Q: The target is a bacterial DUF7768 domain-containing protein: MEQLKVVYVAHPLRGNVQENIKRVTTICKDIADEGKVIPLSPIHAFGFMSAEGDQTQVMQYCLNLLNRANELWVFGNWRWSEGCRMEVDYALQNNIPIRYVE

The starting minibinder is: NEEEEEEEEEMRELKEKIKSMKKFYKSAAKIFSNQPLVSAVYSELHEDLAELYDEVDENDDISFDDAEEELRDILEDAFEKLEEVTEELNQ

A model of the two together, with the target as the first chain:
Amino acid sequence: MEQLKVVYVAHPLRGNVQENIKRVTTICKDIADEGKVIPLSPIHAFGFMSAEGDQTQVMQYCLNLLNRANELWVFGNWRWSEGCRMEVDYALQNNIPIRYVE
Amino acid sequence: NEEEEEEEEEMRELKEKIKSMKKFYKSAAKIFSNQPLVSAVYSELHEDLAELYDEVDENDDISFDDAEEELRDILEDAFEKLEEVTEELNQ
Repeated sequence: MEQLKVVYVAHPLRGNVQENIKRVTTICKDIADEGKVIPLSPIHAFGFMSAEGDQTQVMQYCLNLLNRANELWVFGNWRWSEGCRMEVDYALQNNIPIRYVE
Repeated sequence: NEEEEEEEEEMRELKEKIKSMKKFYKSAAKIFSNQPLVSAVYSELHEDLAELYDEVDENDDISFDDAEEELRDILEDAFEKLEEVTEELNQ
């Protein structure tokens, strides 16, 4: 049995938070239905952590999780999302393959 | 009037956005401390955003359009620097 690649799913959260969660949930479900890679969403993985106050720990968790993924797939208007931009910058510095998805 | 209320709401939202961004990039600078060139860009970005936040918060004369343009300029400059630093590190 071939091992599936793990794909870190980067999606903007801030703005319309509930709509963004719905969008990324649909994206992850579609990826899982295709059955070619394992979608890994930090939004779902860390949804139990507070969105208020100092976000340093969540940011560190996100980057450490990304470092363990095989690829970074970026959705939505990522260039102006500070979280997505940081994840892209990290992936570039650490030679993690990036796919930009419209 | 309605136009003035819309501009006040837009400015309030922009101010909160800048406040959030400046806190984010302060944390990013600490997180990337083992990459000094990257960390320095994030630290400068934080300082520029903090200055813009103070200007928007204290100066009733600044327009939404001017503040938004300044925010865009700050971000574009920093992102260009990050791209340059990343290229140097990967060569």

A: All structures and effects on binding discussed here are computed by a model, not measured.

Q: In the first round, can you tell me whether R72V with L82F improves affinity for the target?

A: No, predicted affinity drops sharply, so the starting design remains the parent sequence. In the binder's third helix, R72 grazes target W80 and L82 grazes target D89. The variant has no reliable pose, and such light contacts do not explain why.

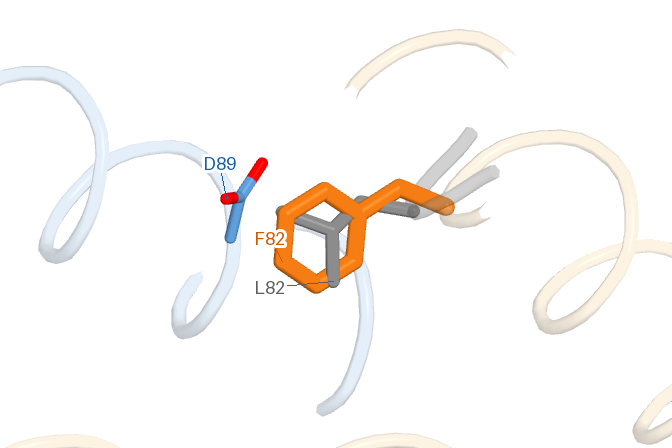
L82F near target D89, overlaid on the earlier pose, with the old side chain gray, the new one orange and target residues blue. In every panel, a dashed line is a polar contact in that particular model; only those that persist from model to model count as bonds in the text.

Q: Does V38L sacrifice binding strength?

A: No, predicted strength improves greatly. In the second helix, V38 only brushes target Q93, whereas leucine packs against target D89, as binder T86 now does too. The longer nonpolar side chain probably fills space that valine cannot reach. V38L enters the parent sequence.

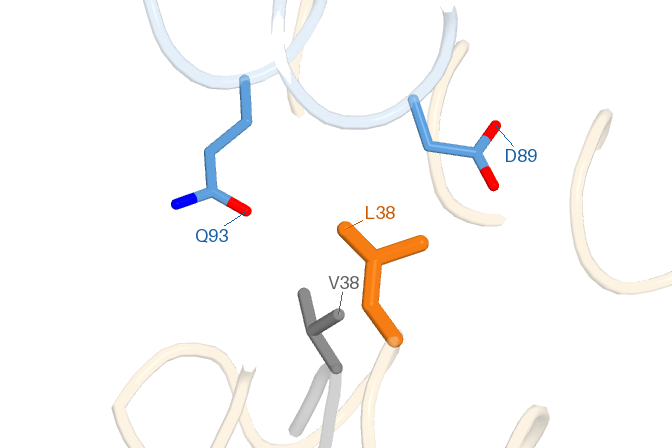
V38L with target D89 and Q93.

Q: How does F24T with Q35Y change affinity?

A: It probably lowers it a great deal. F24, in the first helix, lies against target M59, E82, G83 and M86, and loop residue Q35 rests on target Q93. The variant binds in another pose, with T24 on target I38 and Y35 on target F46, F48 and M49. Losing the broad aromatic ring may unseat the binder, though the tyrosine could also be responsible.

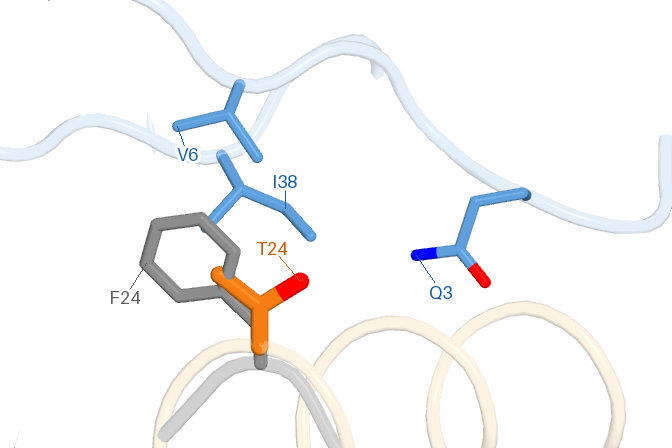
F24T with target Q3, V6 and I38, the old binder overlaid on the new pose.

Q: Does F79H improve affinity?

A: No, modelled affinity falls steeply. F79, in the third helix, packs against target R79, W80 and R85, and histidine loses R85. Its smaller, more polar ring seems a poorer cover for tryptophan and the long arginine side chains.

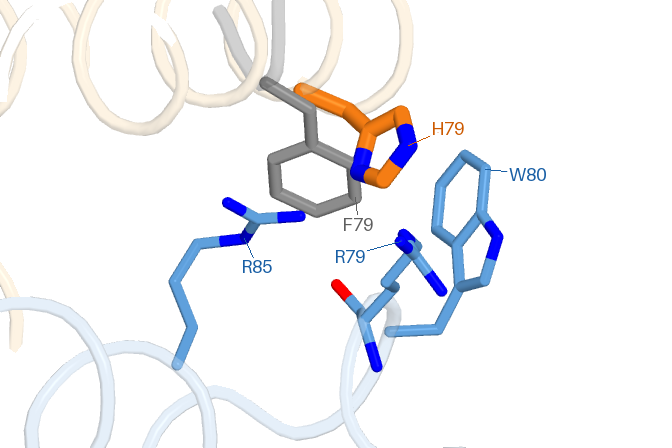
F79H with target R79, W80 and R85.

Q: Do M21P and Q35L together cost binding strength?

A: Yes, a great deal in the prediction. In the parent sequence, M21 touches target E82 and Q35 touches target Q93, but the variant finds no dependable pose. Proline plausibly disrupts the first helix, although its effect cannot be separated from the leucine's.

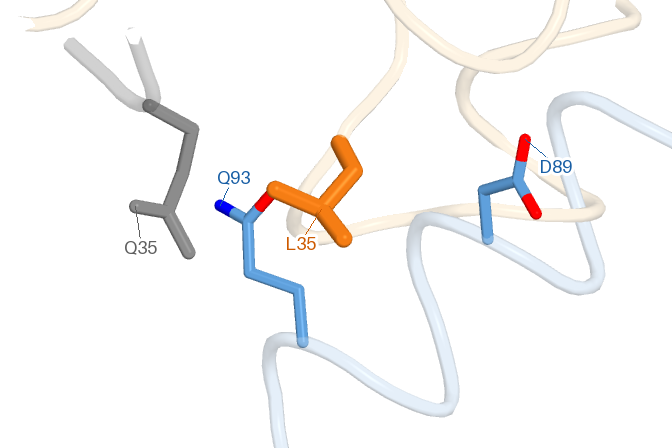
Q35L near target D89 and Q93, overlaid on the earlier pose.

Q: What does L38Q do to affinity?

A: It probably lowers it considerably. Glutamine trades leucine's packing on target D89 for a hydrogen bond to target Q93. Binder L82 also loses target R85, and binder T86 loses target D89. Nonpolar bulk appears to be worth more here than a hydrogen bond, perhaps because it helps seat the neighbouring helix.

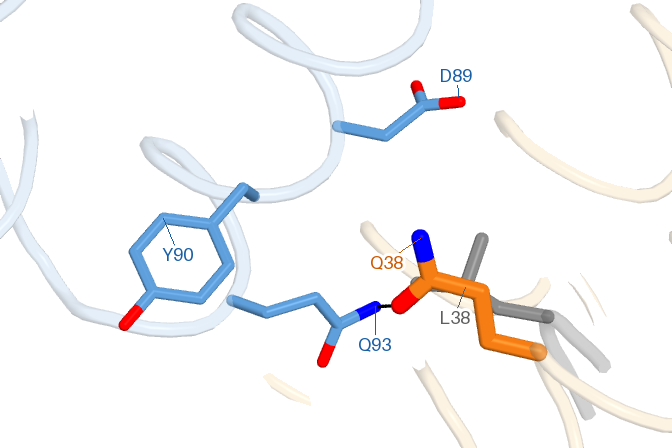
L38Q with target D89, Y90 and Q93.

Q: Is affinity improved by Y25H with F79W?

A: No, predicted affinity is far lower. Histidine keeps tyrosine's contact with target E82, while tryptophan keeps phenylalanine's partners and hydrogen-bonds to the backbone of target R79. Binder T86 also gains a hydrogen bond to target D89. In the first helix, however, F24, S27 and I31 lose packing on target G83, M59 and T56, respectively. The larger ring may tilt the binder, but Y25H could contribute too.

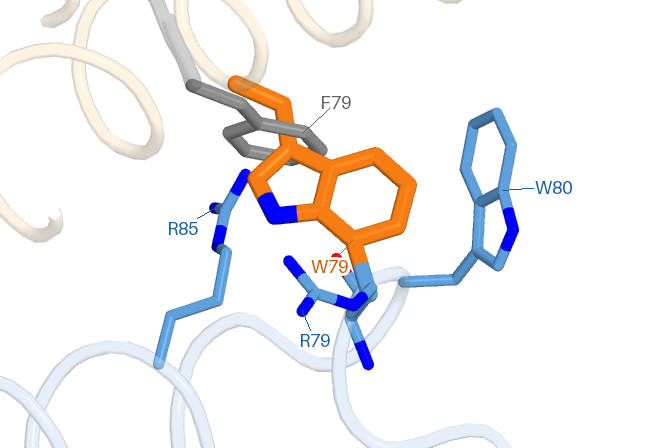
F79W with target R79, W80 and R85.

Q: Does K17N with D73E weaken binding?

A: No, it is predicted to strengthen it. K17, in the first helix, has no lasting target contact, whereas asparagine hydrogen-bonds to target R14. Position 73, in the third helix, makes no stable contact either way. A neutral hydrogen-bond acceptor plausibly suits arginine better than a positive lysine does, though the gain belongs to the pair. Both mutations join the parent sequence.

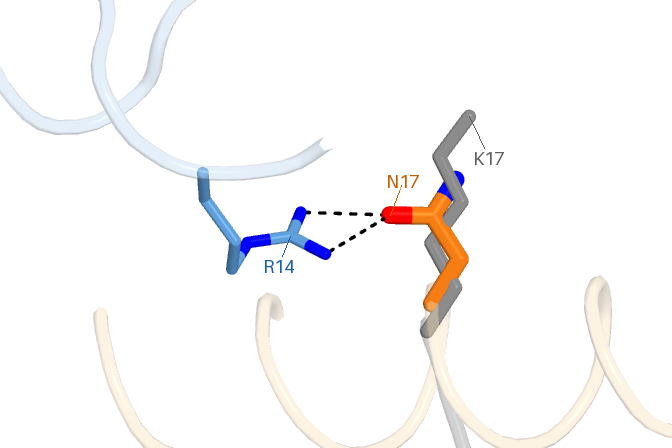
K17N with target R14.

Q: How does affinity respond to M21E with L75Y?

A: It probably falls a long way. M21 lightly touches target R14 and E82, and glutamate puts a negative charge close to that same E82. In the third helix, L75 packs on target W80, but tyrosine holds no contact. Binder E76 also loses W80, and binder E83 loses its salt bridge to target R79. Repulsion and lost packing may both matter.

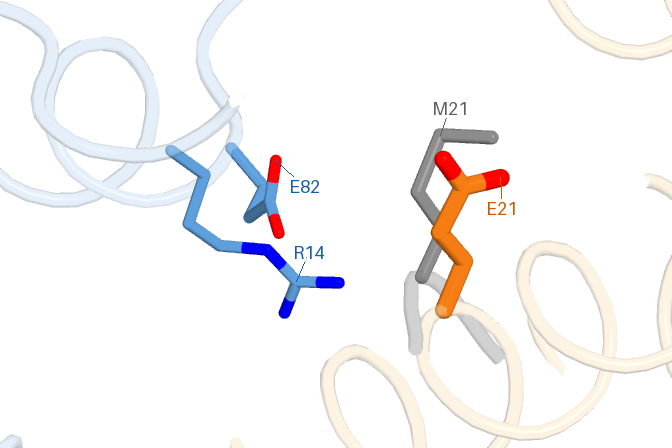
M21E with target R14 and E82.

Q: Does F32H with L82I raise affinity?

A: No, computed affinity drops heavily. F32, in the first helix, sits on a hydrophobic patch formed by target L63, M86 and Y90, while binder L82 packs on target R85. The variant adopts a different pose, with H32 on target L92 and Q93 and I82 skimming target L92 and Y100. Histidine may be too polar for the patch, but neither mutation is tested alone.

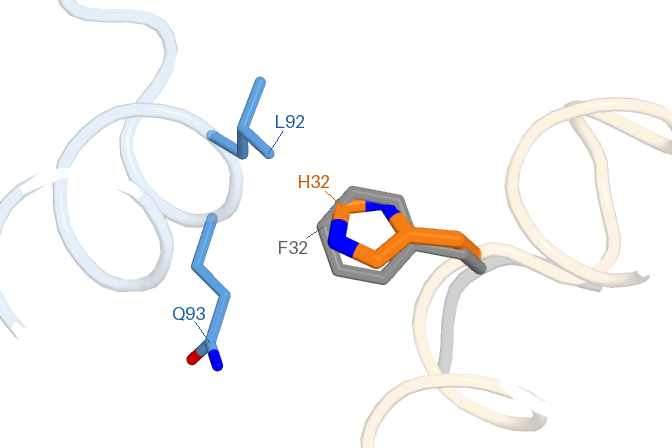
F32H with target L92 and Q93, the old binder overlaid on the new pose.

Q: Does T86I give up binding strength?

A: Yes, the predicted loss is large. T86, in the third helix, packs against target D89 and L92. With isoleucine, the pose shifts and this position meets target L40 and R68 instead. A small polar side chain may fit better beside the aspartate than a larger, wholly nonpolar one.

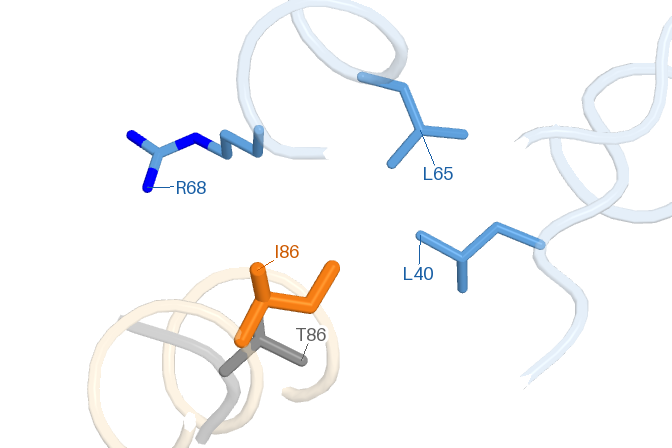
T86I with target L40, L65 and R68, the old binder overlaid on the new pose.

Q: How do A28G and L82Q together affect affinity?

A: They probably reduce it substantially. A28 grazes target M59, and glycine grazes target M86 instead. Binder Q82 replaces packing on target R85 with hydrogen bonds to R85 and D89. The first helix also rearranges its contacts: S27 moves from target M59 to T56, I31 moves from target T56 to L63, and F32 loses L63. Glycine may loosen that helix, or the new hydrogen bonds may not repay the loss of leucine.

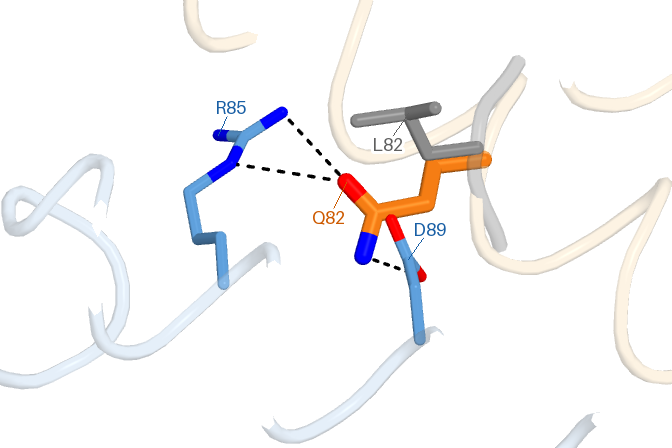
L82Q with target R85 and D89.

Q: Can you tell me whether L71G improves affinity?

A: No, predicted affinity drops sharply. L71, in the third helix, has no steady contact with the target, yet the variant has no trustworthy pose. The cause is presumably internal, since glycine removes hydrophobic packing and favors helices poorly.

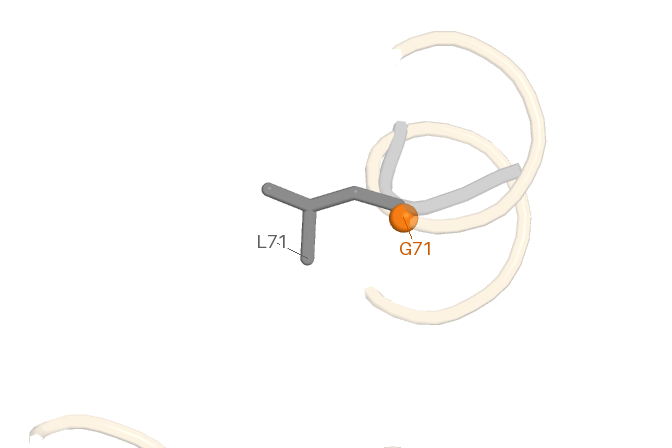
L71G overlaid on the earlier pose, with no target residue close enough to draw.

Q: Does D65E with E83R sacrifice strength?

A: Yes, modelled binding is much weaker. Both lie in the third helix, where D65 makes no lasting target contact and E83 forms salt bridges with target R79 and R85. The variant has no reliable pose. Placing a positive charge against those arginines is the likelier cause, although it is not isolated.

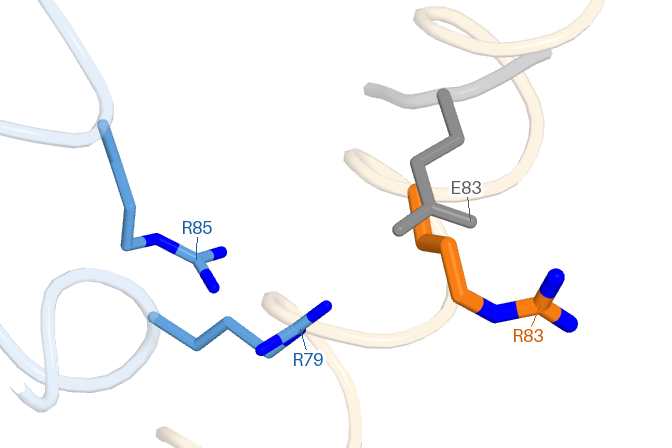
E83R with target R79 and R85.

Q: How does Y25V with L38S change affinity?

A: It probably lowers it greatly. Y25 packs on target E82 and L38 on target D89, and with both shortened, no convincing pose emerges. Serine's small, polar side chain fits the idea that position 38 needs nonpolar bulk, but losing the tyrosine ring may matter as well.

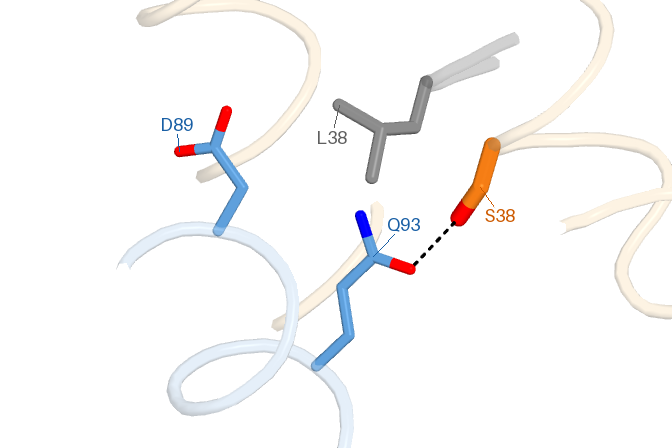
L38S with target D89 and Q93.

Q: Is affinity higher with F32M?

A: No, it is predicted to be far lower. Methionine retains target Y90 but loses L63 and M86, and binder T86 comes away from target D89. Since methionine is also nonpolar, the patch seems to need phenylalanine's broad, rigid shape as well as its hydrophobicity.

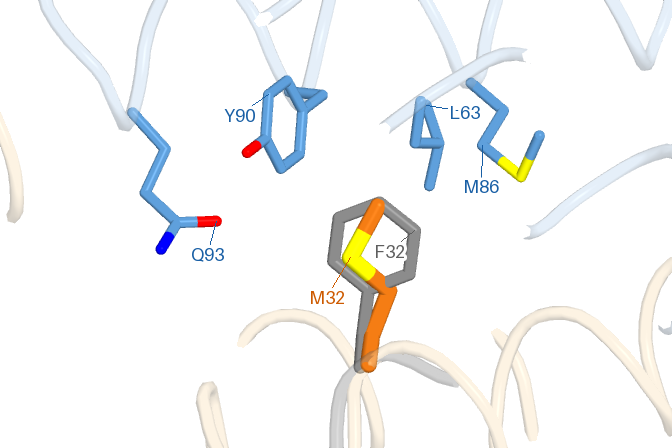
F32M with target L63, M86, Y90 and Q93.

Q: Do I31V and N90K cost any binding strength?

A: No, predicted strength improves. In the first helix, valine keeps isoleucine's contacts with target T56, M59 and Q60. In the binder's tail, N90 packs on target L92, which lysine only brushes. Binder S27 switches its hydrogen bond from target T56 to D54, and A28 packs on target M59, while binder E76 and F79 lose target W80 and R79, respectively. The smaller valine may let its helix settle closer, but neither mutation can be credited alone. Both are kept.

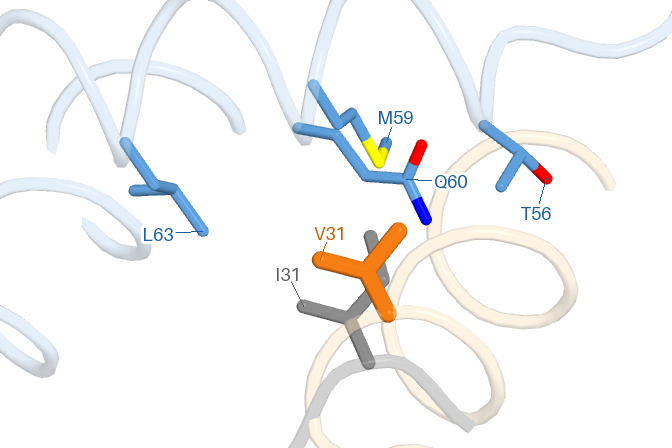
I31V with target T56, M59, Q60 and L63.

Q: Which design is best overall?

A: The one carrying K17N, I31V, V38L, D73E and N90K, which is predicted to bind far better than the start, with a confidently modelled interface.

Its sequence is: NEEEEEEEEEMRELKENIKSMKKFYKSAAKVFSNQPLLSAVYSELHEDLAELYDEVDENDDISFDDAEEELREILEDAFEKLEEVTEELKQ

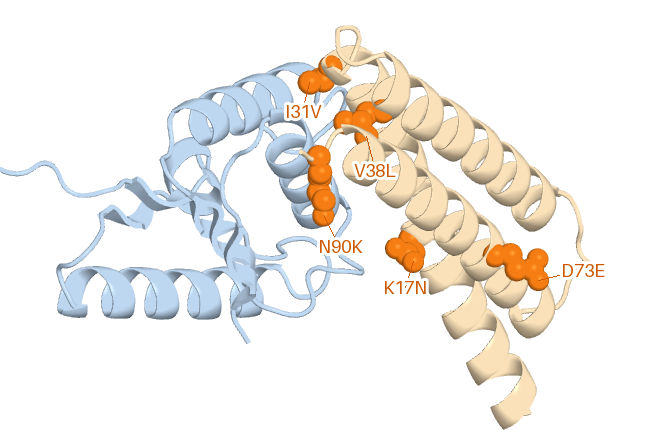
The final complex, with the target pale blue, the binder pale orange and side chains that differ from the start as orange spheres.

Q: What does this target want from a binder?

A: The predictions favor phenylalanine at binder position 24, over target M59, G83 and M86; at 32, over target L63, M86 and Y90; and at 79, against target W80 and R85. They favor leucine at 38 against target D89 and Q93, and threonine at 86 beside target L92. The best design also has a compact valine at 31 on target T56, M59 and Q60, and leucine at 75 on target W80. Its polar contacts pair binder N17 with target R14, binder S27 and K30 with target D54, and binder Y42 with target D89.

The predictions disfavor trading close packing for hydrogen bonds, replacing those phenylalanines, and putting glycine or proline in the helices. They also suggest avoiding negative charge near target E82 and positive charge near target R79 and R85. The support is firmest at binder positions 32, 38, 71, 79 and 86, where mutations are tested singly.